Side-chain swaps in an antibody Fv against a YcgL domain-containing protein

The target was a YcgL domain-containing protein from Gammaproteobacteria: MYIFSVTAKTRHDIEGFSKGQEVPFIVYINFKDLYGAEKLCQIFVIKEGFYDVVIEKRKLITEKSLQDQSLVEKDKALQEALKTGYTIQLFSRH

The starting Fv, with its heavy and light chains each numbered sequentially: VH: EVTLKESGPALVKPTQTLTLTCTFSGFRLRIPFLGVGWIRQPPGKALEWLANIEYDDEKNYNPSLKNRLTISKDTSKNQVVLTMTNMDPVDTATYYCARAFGTRYDVWGQGTMVTVSS VL: DIQMTQSPSSLSASVGDRVTITCLASEDVDFYLAWYQQKPGKAPKLLIYAARFLYSGVPSRFSGSGSGTDYTLTISSLQPEDFATYYCQQAGGTSWTFGGGTKVEIK

The two are predicted to dock like this:
């Protein structure tokens, strides 16, 4: 599992952001390879209606960390990504 | 609303250890890629980075000051603590804590002035 | 440790002028550069992050550009409220370092 800090511009008005405004994300990708996870991260953010995607930071969640039930139970976005393969979470101003 | 506030002594004598506490609200330091940094500014001079502590407890220090600095967090109290040993009059500055996200400080405390004098 | 050289250290300008401030890094910082505005007696405020993204609420007259080691902050038409000191900050390495600052004064 990889987690990314991402910034991209919105193509449309969305709650809390105007068209063309920069939006920060935390993106979870359930993929084993960093290069592939970065590509998937860009693809999924673009599909959600964003452009000018910049990945700022990357972190591997190890298999050991995923086996820690207390960590997994506290992170809804991680749980969703384990089920569906990915999660895009807008980081708030907000 | 995200806020940070610095607290600690306004006056410290040379050779003493300075302890500063950053108390924050509106976020939890367990959110990925969040951190808290400390930055100081001597009167009329430039900003100087001191240290960062991240959500996963990764710590990074200004290399020129690393022997004097210790950063720690108490996530249950929403606090970050900086200690700086062997204070000198040249360390007189305003000390800021700030929230880090990704590669930037997006919210800053108001700062606290620390004077080092006999 | 990545050193930041910010220039000029000060400048005088009139309202309506285009202002350009430059930061040079000693190593490639790969767009991980932020710009801050600071007014006297106040904490810094974030203007630009990741070299080119405008922070929420920052006027569109501010823009960032550059790559590798060379980065630029531009104010397209200087306003009275823009008289301040500006700092760049890199996060390309584990140390986060600030430039020496640029004081923008009324001519």

All structures and changes in binding described here were predicted by computation, and none was checked by measurement.

Variant 1. The swap heavy R104→G, in CDR-H3, was computed to be strongly unfavorable against the starting design, which served as the baseline. The arginine had formed a salt bridge with target E56, on one of the target's strands. Glycine has no side chain to reach that carboxylate, and it also loosens the backbone. The variant could not be placed reliably on the target, so either effect is only an inferred cause. Heavy R104 was retained.

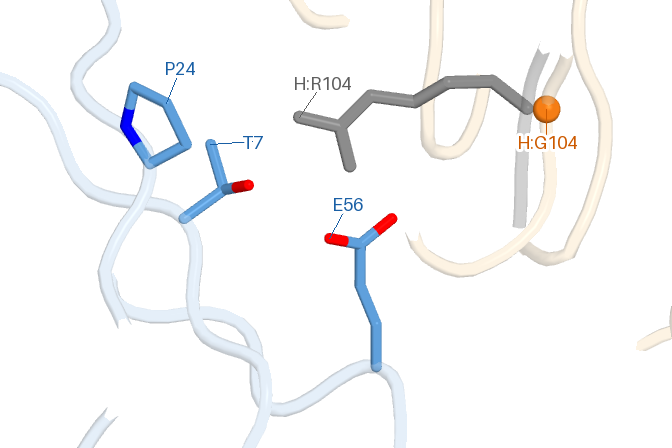
Heavy R104→G laid onto the baseline's pose near target T7, P24 and E56, with the old side chain in gray, the new residue in orange and the target's residues in blue. Only one of the repeated predictions is pictured each time, with dashes for its possible hydrogen bonds; the discussion ignores those that don't recur across predictions.

Variant 2. With heavy L34→I in CDR-H1 and heavy D56→W in CDR-H2, predicted binding was reduced. In the baseline, heavy L34 lay against target F91 and heavy D56 paired with target K59. No dependable structure emerged for the variant. Tryptophan cannot supply the lost negative charge, and isoleucine, which branches nearer the backbone, may have fitted the target's ring less well. The two effects could not be separated, and neither swap was kept.

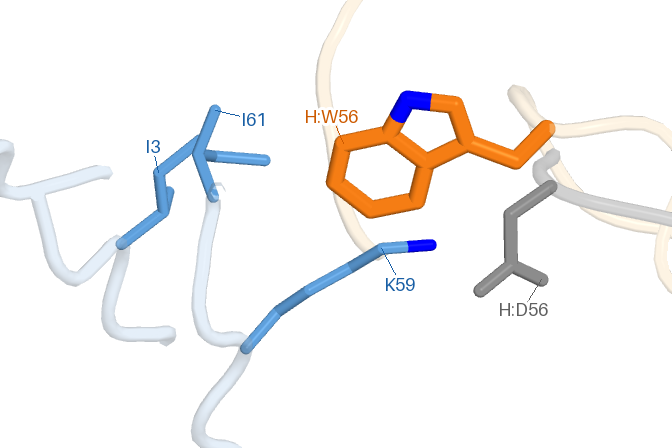
Heavy D56→W, shown with target I3, K59 and I61.

Variant 3. Light Y55→E, in CDR-L2, left predicted binding essentially unchanged. Neither the tyrosine nor the glutamate made a persistent contact with the target, which probably explains why so large a chemical change mattered so little here. Elsewhere, heavy E54 gained a salt bridge with target K59, while light Y32 lost its hydrogen bond to the backbone of target E56. The baseline stayed as it was.

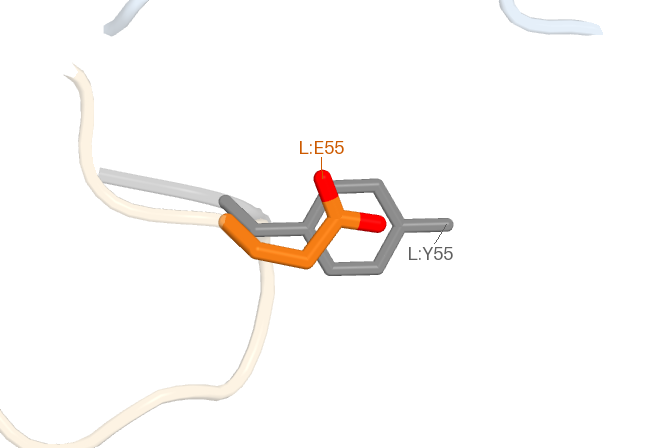
Light Y55→E, with no target residue near enough to be drawn.

Variant 4. The neighboring CDR-H3 swaps heavy T103→I and heavy R104→K were together computed to be about neutral. The threonine had hydrogen-bonded to target E56 and rested against target K57. Isoleucine, lacking a hydroxyl, instead lay against target E56 and made a backbone hydrogen bond to it. Lysine preserved the salt bridge with target E56 and added a hydrogen bond to target T7. Some packing was gained elsewhere, and light Y32 lost its bond to the backbone of target E56. Set beside variant 1, this suggested that a positive charge at heavy 104 mattered more than arginine itself. The pair was not carried forward.

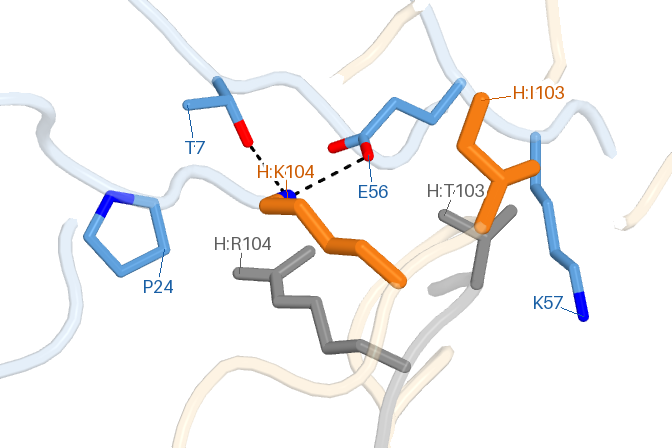
Heavy T103→I and heavy R104→K, shown with target T7, P24, E56 and K57.

Variant 5. Heavy D106→N in CDR-H3, combined with light F53→L in CDR-L2, was expected neither to help nor to hurt. The aspartate had only grazed target F91, and the asparagine found no lasting partner. Light F53 had spread across target T7, K9, E22 and V54, whereas the smaller leucine reached only target T7 and V54. The ring's wider coverage therefore seemed to be worth little, perhaps because it laid a nonpolar surface against charged residues. Both swaps were set aside.

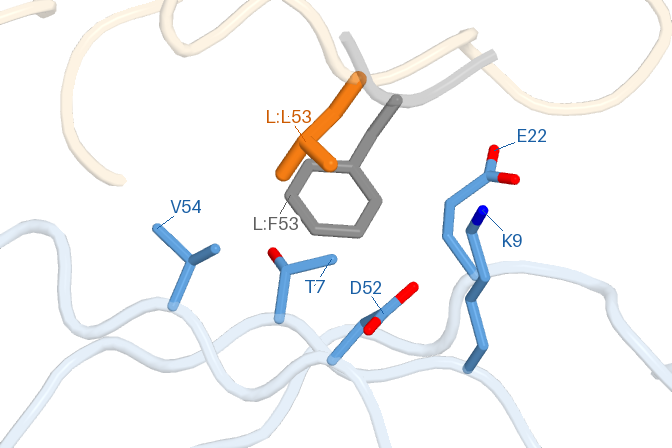
Light F53→L, shown with target T7, K9, E22, D52 and V54.

Variant 6. Heavy E54→R, in CDR-H2, made the Fv far less likely to bind, by the model. The glutamate had formed a salt bridge with target K57. Although the new complex was too uncertain to interpret, reversing the charge would be expected to replace attraction with repulsion beside the target's basic run of K57, R58 and K59. The baseline kept its glutamate.

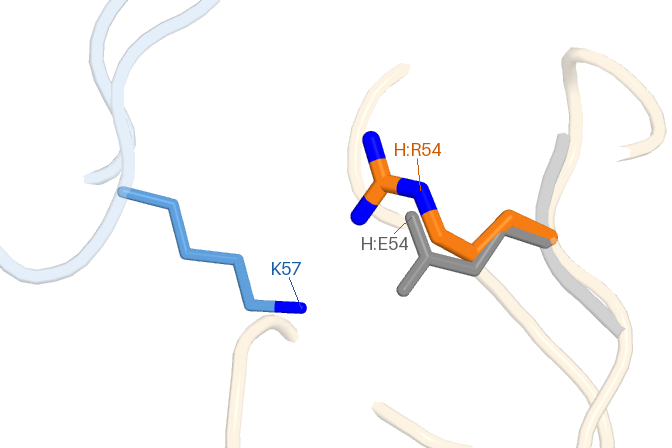
Heavy E54→R laid onto the baseline's pose, beside target K57.

Variant 7. After heavy F101→V in CDR-H3 and light F53→N, predicted binding was about the same. Heavy F101 had touched target I26 and F91, and valine held on to F91 alone. The asparagine at light 53 merely brushed target D52 and V54. Nearby contacts shifted: heavy P32 traded target I3 for target H94, light Y55 met target E22, and hydrogen bonds from heavy G102 to target K57 and from light Y32 to target E56 disappeared. Neither ring appeared indispensable, though the contacts did not explain why these losses cost so little. The variant was not adopted.

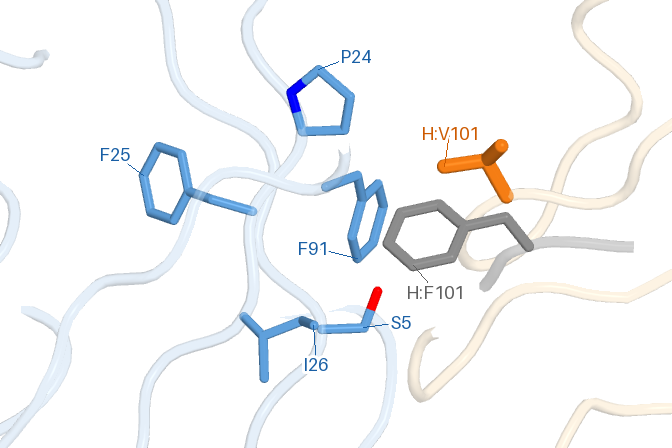
Heavy F101→V, shown with target S5, P24, F25, I26 and F91.

Variant 8. Heavy G102→R in CDR-H3 and light S56→R in CDR-L2 were together expected to hurt severely. The glycine had sat close to the target, making a backbone hydrogen bond to target K57, while the serine lay at the fringe near target Q21. The model gave no trustworthy arrangement for the variant. A long arginine may not have fitted at heavy 102, but the light swap could also have contributed. Both were dropped.

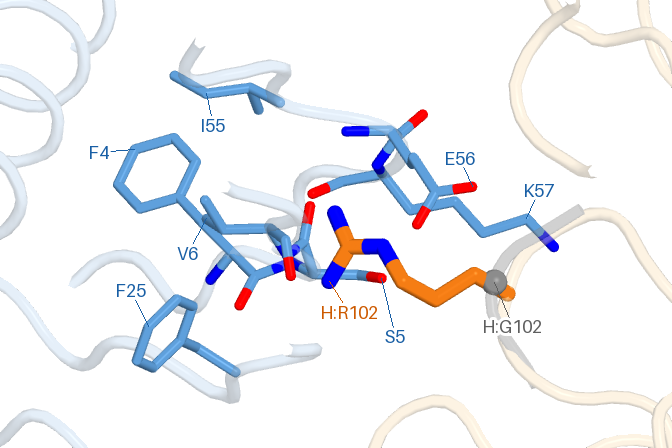
Heavy G102→R laid onto the baseline's pose, among target residues including F4, S5, V6, E56 and K57.

Variant 9. With heavy G102→S alone, predicted binding was improved. Serine maintained the backbone hydrogen bond to target K57 and added a hydrogen bond to target S5. Light Y49, a framework residue, also gained a hydrogen bond to target T7. Against these gains, heavy E54 lost its salt bridge with target K57, and heavy T103 its hydrogen bond to target E56. A reasonable inference is that serine was small enough for this close approach while offering a polar group that glycine lacked. This variant became the baseline.

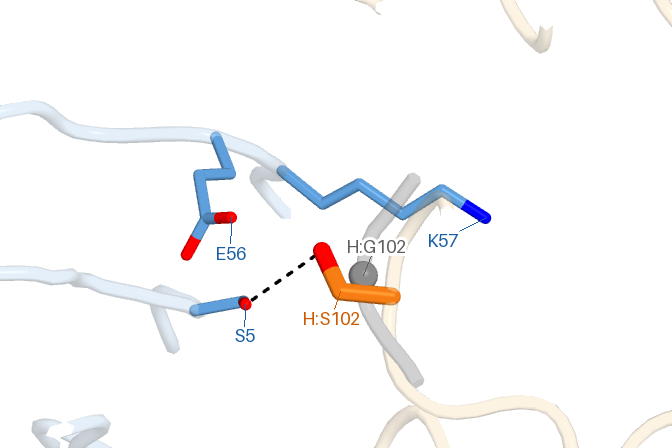
Heavy G102→S, shown with target S5, E56 and K57.

Variant 10. The pairing of heavy F33→Y in CDR-H1 with light Y32→A in CDR-L1 was computed to be highly unfavorable. Heavy F33 had nestled against target I3, F4 and S5 on one strand and target K57, R58 and K59 on another. Light Y32 had hydrogen-bonded to the backbone of target E56. The added hydroxyl may have been hard to accommodate at heavy 33, and alanine at light 32 offered no side-chain hydrogen bond. With no reliable structure and two simultaneous swaps, the blame could not be assigned. Neither was kept.

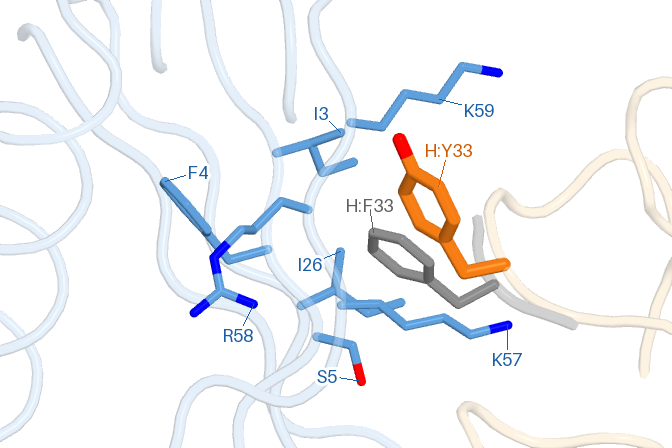
Heavy F33→Y laid onto the baseline's pose, with target I3, F4, S5, I26, K57, R58 and K59.

Variant 11. Light F53→R together with light Y55→E made the Fv more likely to bind, by the model. The arginine covered target T7, E22 and V54, as the phenylalanine had in this baseline. It also formed salt bridges with target E22 and D52 and a hydrogen bond to the backbone of target D52, so its long stem and charged tip appeared to suit this partly acidic patch. Light E55 paired with target R93, where the tyrosine had lacked a stable contact. Heavy T103 regained its hydrogen bond to target E56, although light R52 came near the like charge of target K9. Light Y55→E had been neutral in variant 3, but on a different baseline, so the credit belonged to the pair. Both swaps entered the baseline.

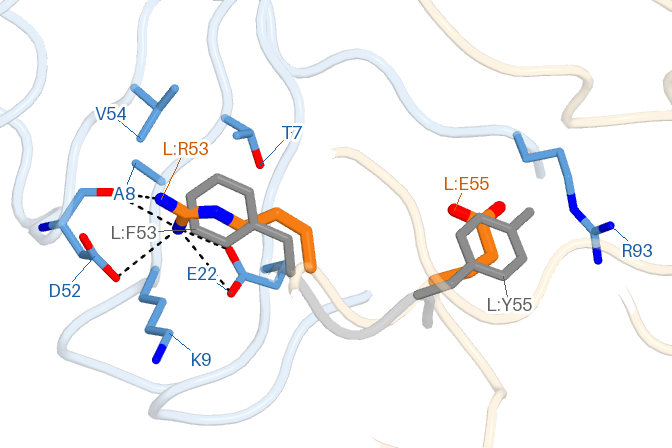
Light F53→R and light Y55→E, shown with target T7, A8, K9, E22, D52, V54 and R93.

Variant 12. Heavy F33→G greatly reduced predicted binding. The ring had been seated among target I3, F4, S5, I26, K57, R58 and K59, and without it the model settled on no clear complex. This single swap showed the importance of the position directly. Glycine presumably left that broad surface uncovered and may also have made CDR-H1 more flexible. Heavy F33 remained in place.

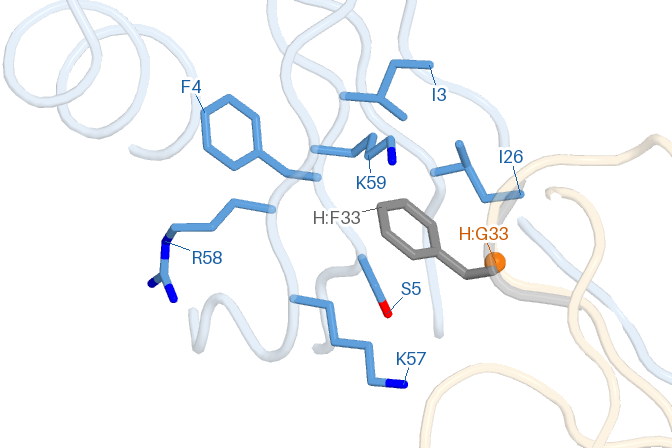
Heavy F33→G laid onto the baseline's pose, with target I3, F4, S5, I26, K57, R58 and K59.

Variant 13. Heavy Y55→V in CDR-H2, along with heavy D106→Q, was expected to hurt. The tyrosine had made glancing contact with target K59, which valine did not sustain. In this baseline heavy D106 made a backbone hydrogen bond to target R93, whereas the glutamine only skimmed target F91. Heavy R99 also lost contact with target F91. New contacts from heavy I31 to target I26 and F91, and a salt bridge from heavy E54 to target K59, apparently did not compensate. Asparagine at heavy 106 had been tolerated in variant 5, when the baseline lacked the bond to target R93, so any cost there may have depended on context. The baseline was unchanged.

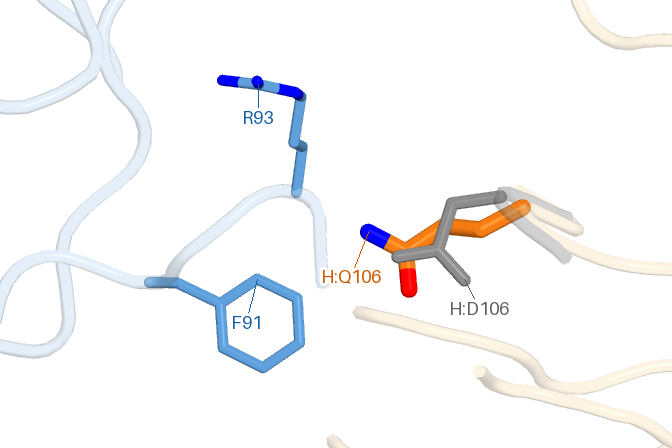
Heavy D106→Q, shown with target F91 and R93.

Variant 14. Heavy I31→T in CDR-H1 and the reversion light R53→F left the Fv much less likely to bind, by the model. The isoleucine had been in only marginal contact with target I26 and F91, while the arginine had made salt bridges with target E22 and D52. Losing those charge pairs was a plausible cause. However, the variant's placement was uncertain, and a polar threonine might also have disturbed the loop carrying heavy F33. Neither swap was carried forward.

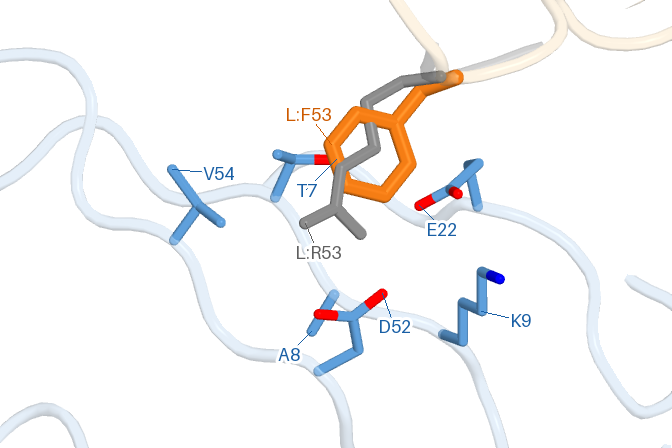
Light R53→F laid onto the baseline's pose, with target T7, A8, K9, E22, D52 and V54.

Variant 15. The swap light Y32→R was computed to be favorable. The tyrosine had leaned on target E56 and hydrogen-bonded to its backbone, and arginine kept only the hydrogen bond. Elsewhere, heavy E54 gained a salt bridge with target K59 and heavy T103 settled against target K57, while light R53 lost contact with target V54. The local contacts did not explain the gain. A positive charge near acidic target E56, or a small shift across the interface, may have contributed. This variant became the baseline.

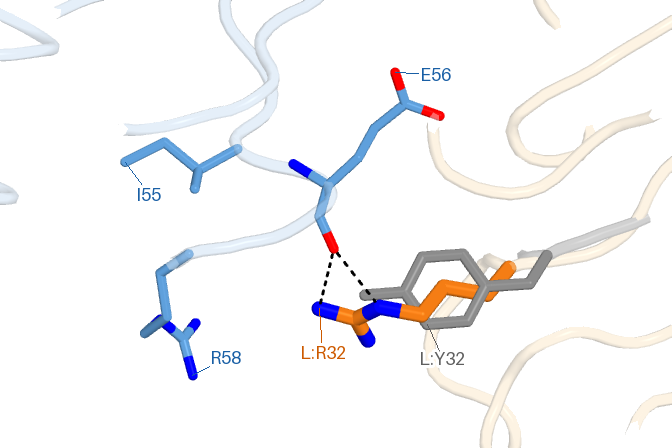
Light Y32→R, shown with target I55, E56 and R58.

The best design overall was variant 15, which carried heavy G102→S, light Y32→R, light F53→R and light Y55→E. By the model, it was far more likely to bind than the starting Fv.

Its sequence was: VH: EVTLKESGPALVKPTQTLTLTCTFSGFRLRIPFLGVGWIRQPPGKALEWLANIEYDDEKNYNPSLKNRLTISKDTSKNQVVLTMTNMDPVDTATYYCARAFSTRYDVWGQGTMVTVSS VL: DIQMTQSPSSLSASVGDRVTITCLASEDVDFRLAWYQQKPGKAPKLLIYAARRLESGVPSRFSGSGSGTDYTLTISSLQPEDFATYYCQQAGGTSWTFGGGTKVEIK

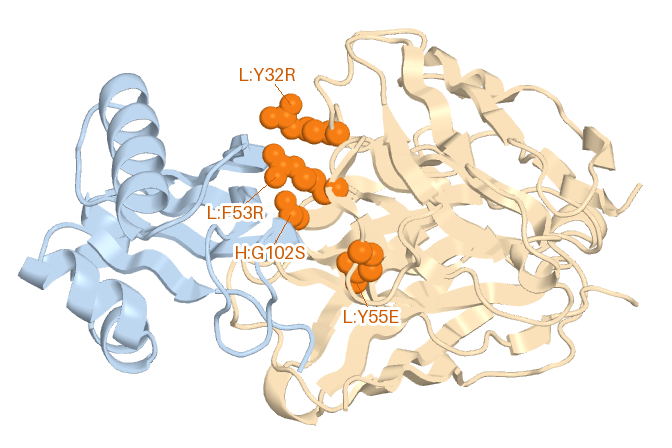
The whole final complex, with the target in pale blue, the Fv in pale orange and the side chains that differ from the start as orange spheres.

The predictions favored a nonpolar center surrounded by matched charges. At the center, phenylalanine at heavy 33 covered the target's strands around I3, I26 and K57 to K59. Heavy P32, L34 and F101 extended the nonpolar contact over target I3, I26 and F91, with valine tolerated at heavy 101 in one paired swap. Heavy 102 was best served by a small polar residue, serine, within reach of target S5.

Around that center, the predictions favored acidic residues in CDR-H2, most clearly heavy E54, opposite target K57 and K59. They favored a positive side chain at heavy 104 opposite target E56, and arginine at light 32 bonding to that residue's backbone. Arginine at light 53, facing target E22 and D52, was favored in company with light E55, although the latter's salt bridge to target R93 was not evident in the final complex.

The clearest things to avoid, by the model, were removing the side chain at heavy 33 or heavy 104 and reversing the charge at heavy 54. Paired swaps gave less certain warnings against bulky residues at heavy 56 or heavy 102, tyrosine at heavy 33, alanine at light 32, and giving up the arginine at light 53.